Shaping a minibinder against Ancylostoma UBC9

A phenylalanine in a proline-rich loop was the most distinctive residue of this site on the target, the SUMO-conjugating enzyme UBC9 from Ancylostoma.

Target sequence: MAGIAAGRLAEERKAWRKDHPFGFIAKPVKNPDGTLNLFNWECAIPGKKDTIWEGGLYKIRMLFKDDFPSTPPKCKFEPPLFHPNVYPSGTVCLSLLDENKDWKPSITIKQLLIGIQDLLNNPNPDDPAQAEAYQIFCQNR

Starting minibinder, 65 residues: QKYDLFSEEYFEEILKKSKTIKDLFIEIIKLGREFMKKHGSNEEIVEELHEFYRELLREFRKRNQ

Folding the sequences together gives this model.
Amino acid sequence: MAGIAAGRLAEERKAWRKDHPFGFIAKPVKNPDGTLNLFNWECAIPGKKDTIWEGGLYKIRMLFKDDFPSTPPKCKFEPPLFHPNVYPSGTVCLSLLDENKDWKPSITIKQLLIGIQDLLNNPNPDDPAQAEAYQIFCQNR
Amino acid sequence: QKYDLFSEEYFEEILKKSKTIKDLFIEIIKLGREFMKKHGSNEEIVEELHEFYRELLREFRKRNQ
């Protein structure tokens, strides 16, 4: 399982280096021995134009498990960002990042980062009680 | 007690400005960004913003039944 995850993450890195959306950053961190840690990525999301986020660059860490892409990464804003769908710790609570909801193994790092950018100005407004329950559920992870 | 941004006057102002739940979310996000710019960002500050937000949501729902 770790070999499949590492292989997929190597493909994601190659694809990102070849082509990625303007202003976004996504790169694996380096291990102490100088090799890449493909399971820990330092990313950044630019604020979308014509939103309250415009002009900012929002740092977010992606942490992958050995069973990726069967499970999504944990995505965490560093430093913490206040948003109704983001935990006080900085952890993003989003159905796209939930293996039991909308996560699919075919979803790319590019698609995740764009989806999180969209979340910033489009918090889940549908049911505040359900949104609170969802936030509490994700917080207990 | 700790921060001027949590006054009852400001609480009421946000509720009056917000016609939809999305309006409320946008105003709360604006508050949070300005608050964290002034006071820094850490988990404790973000938790206080979430508690303020939950109280705003509860009152918004009550008024818009």

All structures and binding effects here were model predictions, and experiments might show something different.

That phenylalanine, target Phe82, lay against the binder's second and third helices. Helix 2 also reached target Ile52, Trp53 and Pro123, while helix 3 reached target Pro88 and Pro128. Each variant was made from the working design, meaning the best one so far, and compared with it. Mutations were always in the binder, and the residues they touched belonged to the target.

1. Lys22Tyr and Phe25Ala changed helix 2, where the lysine had hydrogen-bonded to target Asn122 and the phenylalanine had rested on Pro84 and Pro123. The predicted effect on binding was favorable, and both were kept. Tyr22 hydrogen-bonded to the backbone of target Asn121 and lay against Asn122 and Pro123, while Ala25 retained only Pro123. The new ring may have made up for the lost one, but neither mutation was tested alone.

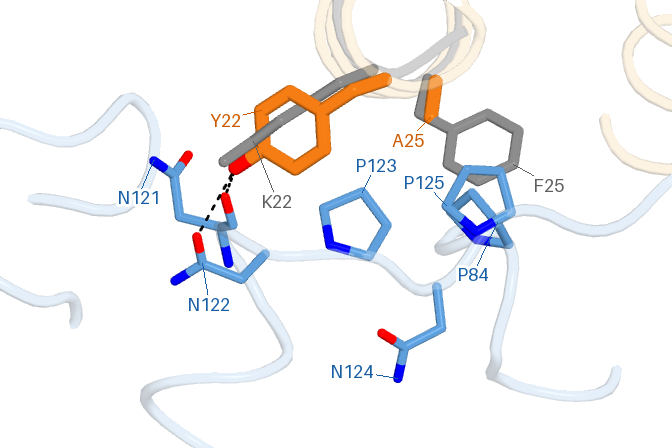
Lys22Tyr and Phe25Ala near target Pro84, Asn121, Asn122 and Pro123, with old side chains gray, new ones orange and target residues blue. Here and below, any dashes link polar atoms that lie close in one sampled model; the text follows the consensus of the predictions, so the two can differ.

2. Glu43Phe and Val46Arg altered helix 3, where both old residues had touched target Pro88 and the valine had also met Phe82. Against the working design, predicted binding was far worse, and the pair was dropped. No reliable bound arrangement emerged. A long, charged arginine plausibly fitted poorly between nonpolar rings, though the phenylalanine may have contributed.

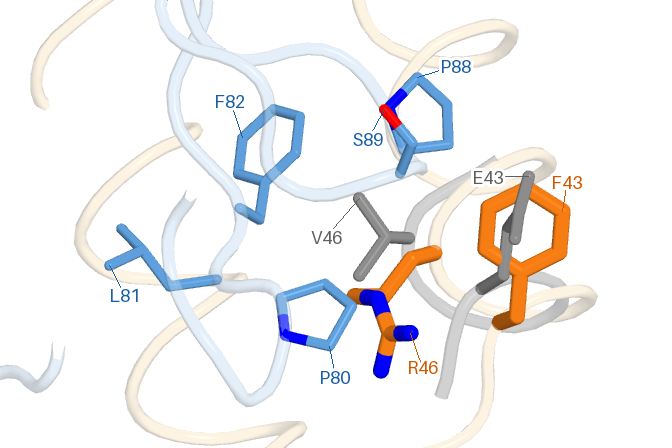
Glu43Phe and Val46Arg, overlaid on the earlier design's pose, near target Phe82, Pro88 and Ser89.

3. Ile26Met replaced a helix 2 residue that had leaned on target Pro123. It was predicted to help binding and joined the working design. Met26 kept that contact and added target Asn121, probably because its longer, unbranched side chain could reach further.

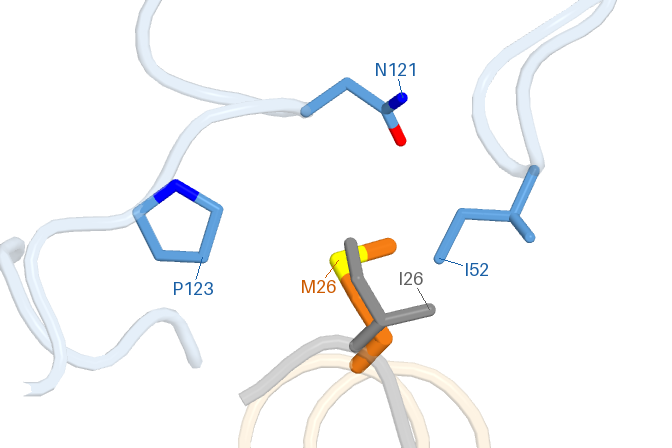
Ile26Met beside target Ile52, Asn121 and Pro123.

4. Ile29Pro came with Arg61Lys. Ile29, in helix 2, had nestled among target Ile52, Trp53, His83, Pro84 and Pro123, while Arg61, in helix 3, had only grazed Pro125 and Asp126. The computed effect was strongly unfavorable, and neither was kept. The binder could not be placed with confidence. Proline was the likelier cause, since it lacks the backbone amide hydrogen that a helix uses.

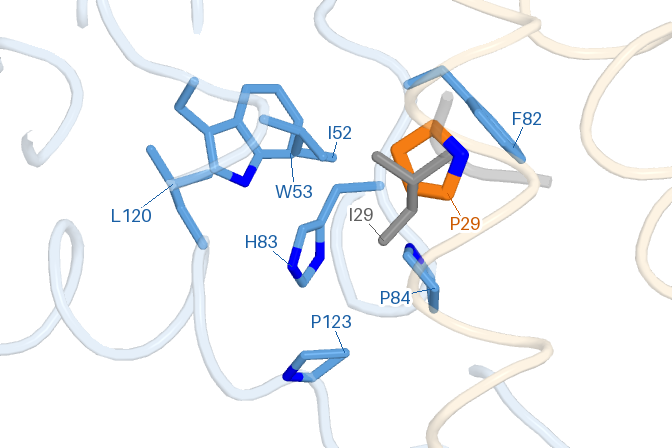
Ile29Pro among target Ile52, Trp53, His83, Pro84 and Pro123.

5. Met26Asp was paired with His50Tyr. The methionine had touched target Asn121 and Pro123; the histidine, in helix 3, had met Phe82, Pro84 and Pro88 and hydrogen-bonded to the Val86 backbone. The variant was modelled as far worse than the working design and was discarded. Its placement was uncertain. Either a partly buried charge or an oversized ring could have been responsible.

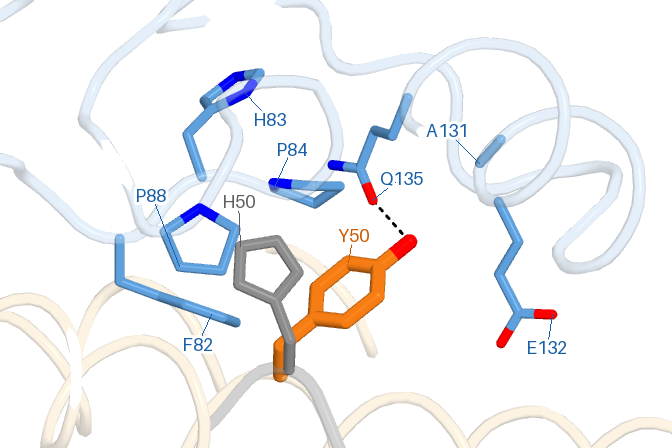
His50Tyr near target Phe82, His83, Pro84 and Pro88.

6. Lys30Phe and Tyr53Gln replaced a helix 2 contact with target Ile52 and a helix 3 contact with Phe82 and Pro84, respectively. They were predicted to hurt binding badly and were set aside. There was no dependable complex to inspect. Losing the tyrosine's broad ring was one plausible cause, inseparable here from the added bulk at binder position 30.

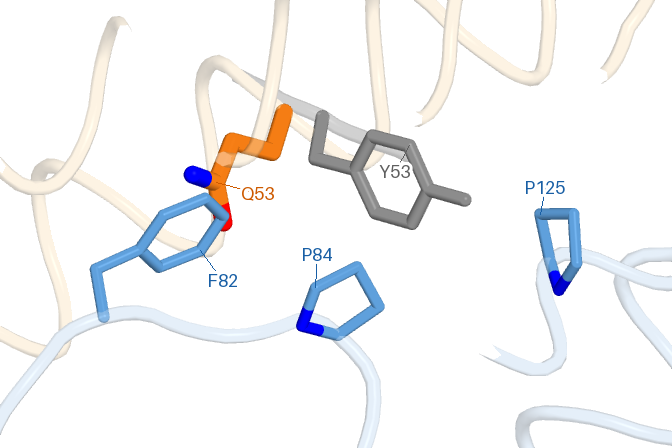
Tyr53Gln, overlaid on the earlier design's pose, near target Phe82, Pro84 and Pro125.

7. Tyr53Val and Arg61Lys changed the tyrosine lying on target Phe82 and Pro84 and the arginine skimming Pro125 and Asp126. The expected effect on binding was highly unfavorable, so the working design stood. The binder found no convincing position. Valine, short and a poor helix former, seemed more suspect than the charge-preserving lysine, although Arg61Lys was never tested alone.

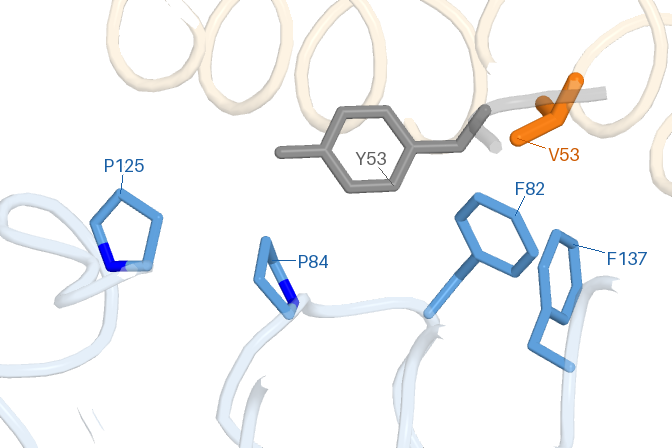
Tyr53Val beside target Phe82, Pro84 and Pro125.

8. Asp4Gly altered a loop residue with no lasting target contact, and Met36Gln a helix 2 residue resting on target Leu81 and Phe82. Predicted binding was better than the working design's, and both were carried forward. Gln36 hydrogen-bonded to the backbone of target Pro80 and Phe82, and binder Val46 gained contact with Pro80. An amide suits a loop's exposed backbone, which probably explained the gain, though a role for Gly4 was not excluded.

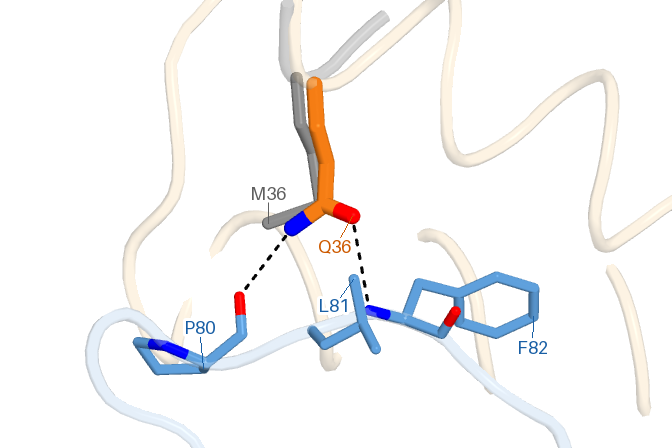
Met36Gln alongside target Pro80, Leu81 and Phe82.

9. Ile21Ser changed a helix 2 residue that had lain against target Pro125. It was predicted to leave binding about the same and was not adopted. Serine still touched Pro125, suggesting that this contact did not need a large hydrophobic side chain.

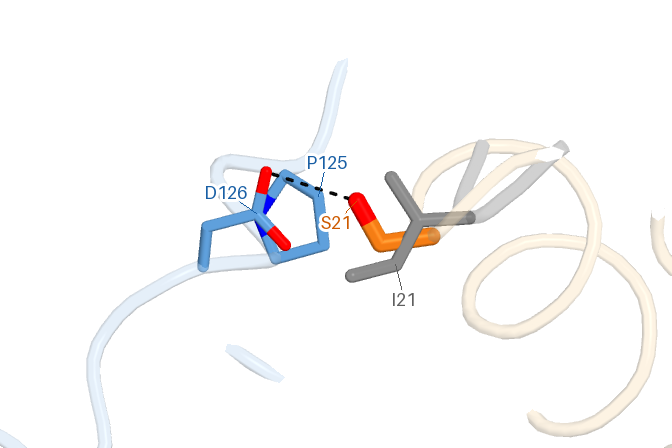
Ile21Ser near target Pro125 and Asp126.

10. Glu13Asp, in helix 1, accompanied Ile28Ala, in helix 2. The glutamate had made no consistent target contact, whereas the isoleucine had pressed on Phe82. The modelled effect was favorable, and both entered the working design. Asp13 stayed off the interface, Ala28 only brushed Phe82, and binder Arg54 gained contact with target Gln130. Less bulk may have let the helices settle differently, but the contacts gave no clear explanation.

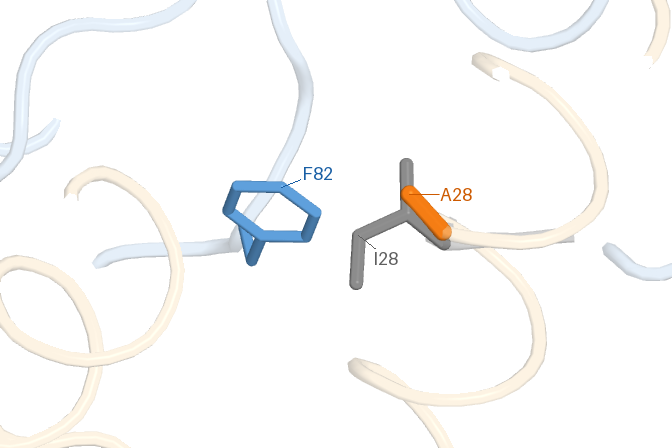
Ile28Ala beside target Phe82.

11. Ile29Leu moved the branch point of the side chain seated among target Ile52, Trp53, His83, Pro84 and Pro123. Computed binding was worse than the working design's, so isoleucine stayed. Leucine lost Ile52 and picked up Phe82, while binder Arg33 gained packing against target Tyr58. Since the two isomers are similarly hydrophobic, shape apparently mattered here.

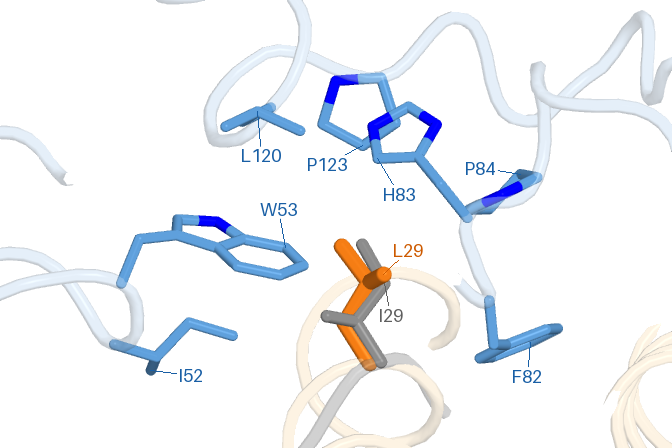
Ile29Leu among target Ile52, Trp53, Phe82 and Pro84.

12. Val46Ile and Arg61Asn changed a valine touching target Pro80, Leu81, Phe82 and Pro88 and an arginine that by now formed a salt bridge with Asp126. They were predicted to hurt binding and were dropped. Ile46 kept the same partners, while Asn61 exchanged the bridge for contact with target Pro128. Binder Leu57 gained target Ala131, but binder His50 lost its bond to the His83 backbone and binder Arg54 left Gln130. The missing charge pair or crowding by isoleucine could have explained the decline.

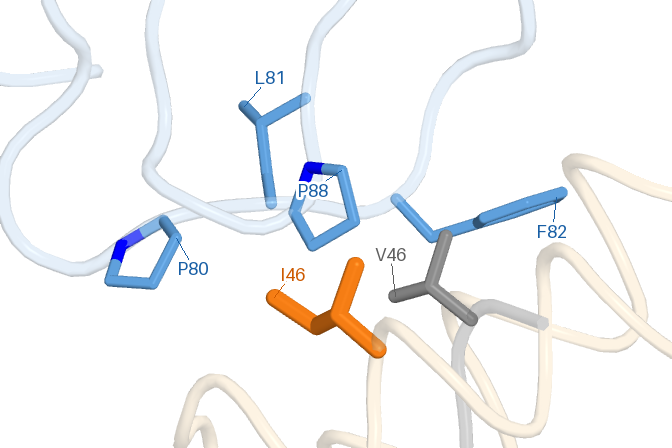
Val46Ile against target Pro80, Leu81, Phe82 and Pro88.

13. His50Asn was combined with Arg61His. His50 had touched target Phe82, Pro84, Pro88 and Gln130 and hydrogen-bonded to the backbone of His83 and Val86; Arg61 had paired with Asp126. The predicted effect was unfavorable, and neither was retained. Asn50 touched only Phe82, and His61 had no stable partner. Both replacements were probably too short to preserve the polar contacts.

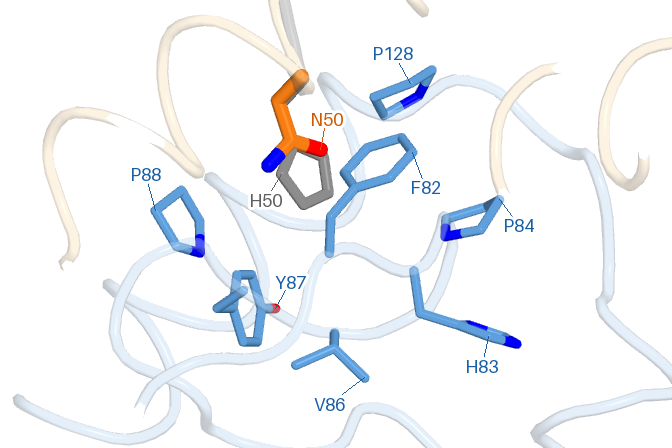
His50Asn near target Phe82, His83, Pro84, Val86 and Pro88.

14. Ile21Leu and Glu47Leu replaced residues resting on target Pro125 from helix 2 and on Pro88 from helix 3, respectively. Predicted binding was roughly equivalent to that of the working design, which remained unchanged. Each leucine kept its predecessor's proline contact, so the added hydrophobicity seemingly found nothing more to cover.

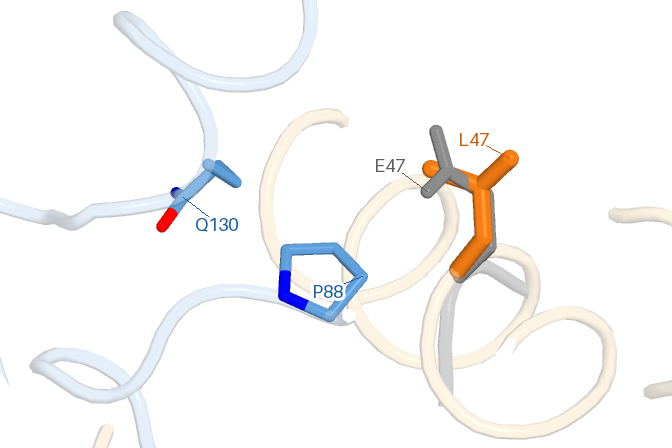
Glu47Leu near target Pro88 and Gln130.

15. Leu49Ala and His50Tyr changed helix 3 neighbors that had both touched target Phe82, the histidine also bonding to the His83 and Val86 backbone. They were expected to hurt binding greatly and were rejected. Ala49 still met Phe82. Tyr50 touched Phe82 and Gln130 but lost Pro84, Pro88 and the backbone bonds, and binder Arg54 lost Gln130. Tyrosine probably could not fit where histidine had, and alanine may have thinned the cover over Phe82.

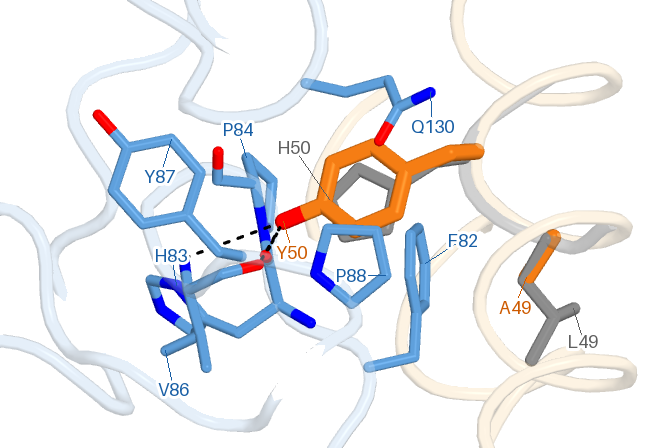
Leu49Ala and His50Tyr near target Phe82, His83, Val86 and Gln130.

16. Ile29Asp and Lys30Arg altered adjacent helix 2 residues. Both had touched target Ile52, and the isoleucine also Trp53, His83, Pro84 and Pro123. The computed effect was severely unfavorable, and the pair was discarded. No trustworthy complex resulted. Burying a carboxylate in this largely nonpolar patch was likely costlier than exchanging one positive residue for another.

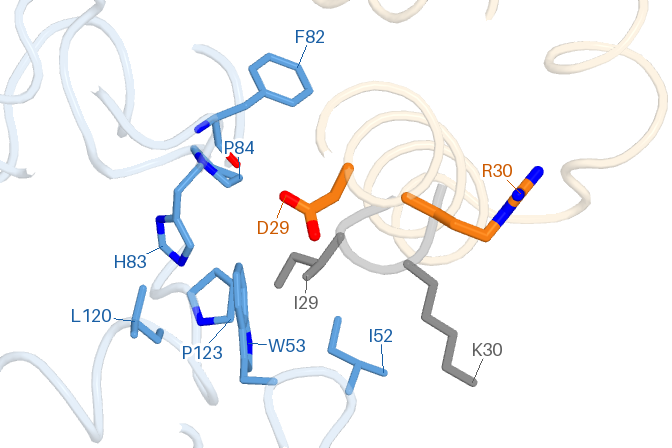
Ile29Asp and Lys30Arg near target Ile52, Trp53, Pro84 and Pro123.

17. His50Tyr and Arg61Glu replaced the histidine bonded to the target's His83 and Val86 backbone and the arginine paired with Asp126. Against the working design, modelled binding was worse, and neither was kept. Tyr50 touched only Phe82, Glu61 made no persistent contact, and binder Val46 lost target Leu81. The missing backbone bonds probably mattered, as might placing a negative charge near Asp126.

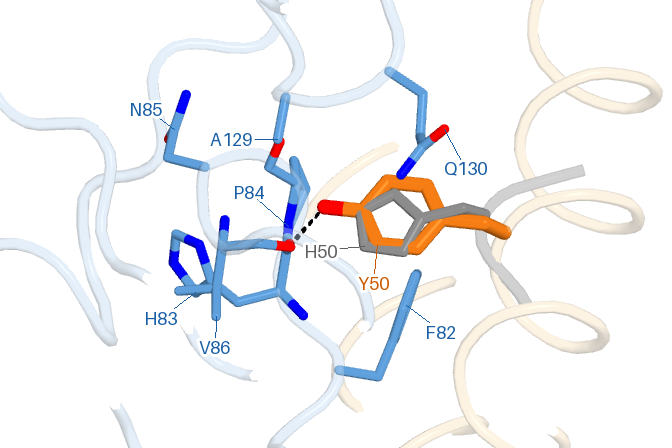
His50Tyr beside target Phe82, His83, Pro84 and Val86.

18. Ile21Ser and Asn42Ser changed the isoleucine on target Pro125 and a loop asparagine that had scarcely reached Pro80. They were predicted to help binding, and both were adopted. Ser21 kept Pro125 and hydrogen-bonded to target Asp126, binder Ala25 gained Pro125, and Ser42 had no regular partner. The new bond may have helped, but Ile21Ser alone had been neutral in variant 9, so the gain could have depended on Asn42Ser or on the mutations kept from variant 10.

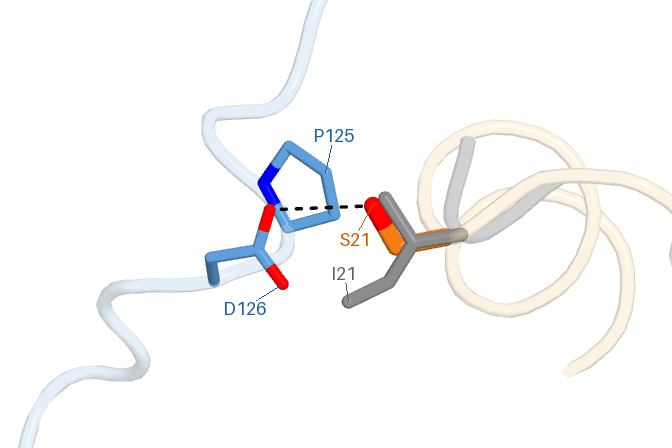
Ile21Ser beside target Pro125 and Asp126.

19. Ala28Met and Tyr53Arg changed residues that both lay on target Phe82; the tyrosine had also touched Pro84 and Pro128 and bonded to the Pro125 backbone. The predicted effect was unfavorable, and both were dropped. Met28 kept Phe82, which binder Gln36 now also packed against, and Arg53 kept all but Pro128. However, binder Ser21 and His50 lost their bonds to target Asp126 and His83, respectively, and binder Leu57 left Pro128. Either longer side chain may have nudged the helices out of position.

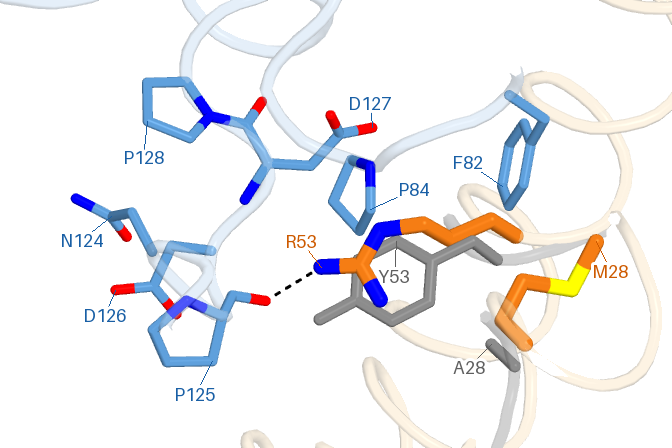
Ala28Met and Tyr53Arg near target Phe82, Pro84, Pro125 and Pro128.

The best design overall was variant 18, which carried Asp4Gly, Glu13Asp, Ile21Ser, Lys22Tyr, Phe25Ala, Ile26Met, Ile28Ala, Met36Gln and Asn42Ser. It was predicted to bind far better than the starting design, and its interface was modelled with confidence.

Final sequence: QKYGLFSEEYFEDILKKSKTSYDLAMEAIKLGREFQKKHGSSEEIVEELHEFYRELLREFRKRNQ

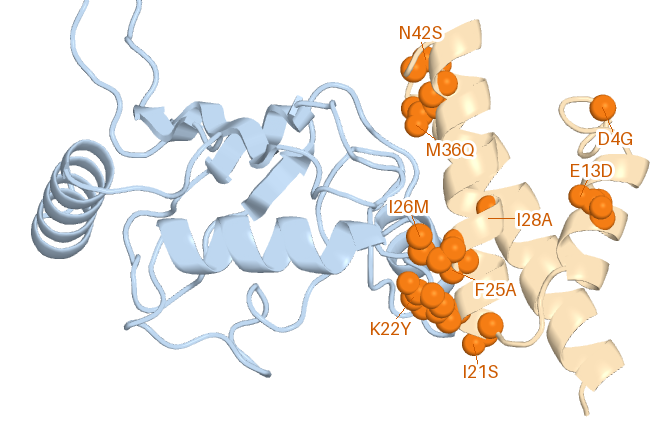
The whole final complex, with the target pale blue, the binder pale orange and side chains that differ from the start as orange spheres.

Taken together, the predictions favored a binder that covered target Phe82 and the nearby prolines with closely fitted side chains while hydrogen-bonding to the loop backbones. On binder helix 2, they favored isoleucine at 29 against target Ile52, Trp53 and Pro84, and flexible methionine at 26, both supported by single mutations. Paired mutations pointed less directly to tyrosine at 22, an amide at 36 and small residues at 21, 25 and 28. On helix 3, the favored set was compact Val46, nonpolar Leu49, backbone-bonding His50, aromatic Tyr53 and positive Arg61 opposite target Asp126, again judged from paired mutations. Binder positions 21 and 47 appeared tolerant.

The predictions disfavored variants that put charge at binder positions 26, 29 or 46, proline or even leucine at 29, or any of the tested replacements at 50, 53 or 61. They favored matching shape and well-placed polar groups over simply adding bulk or hydrophobicity.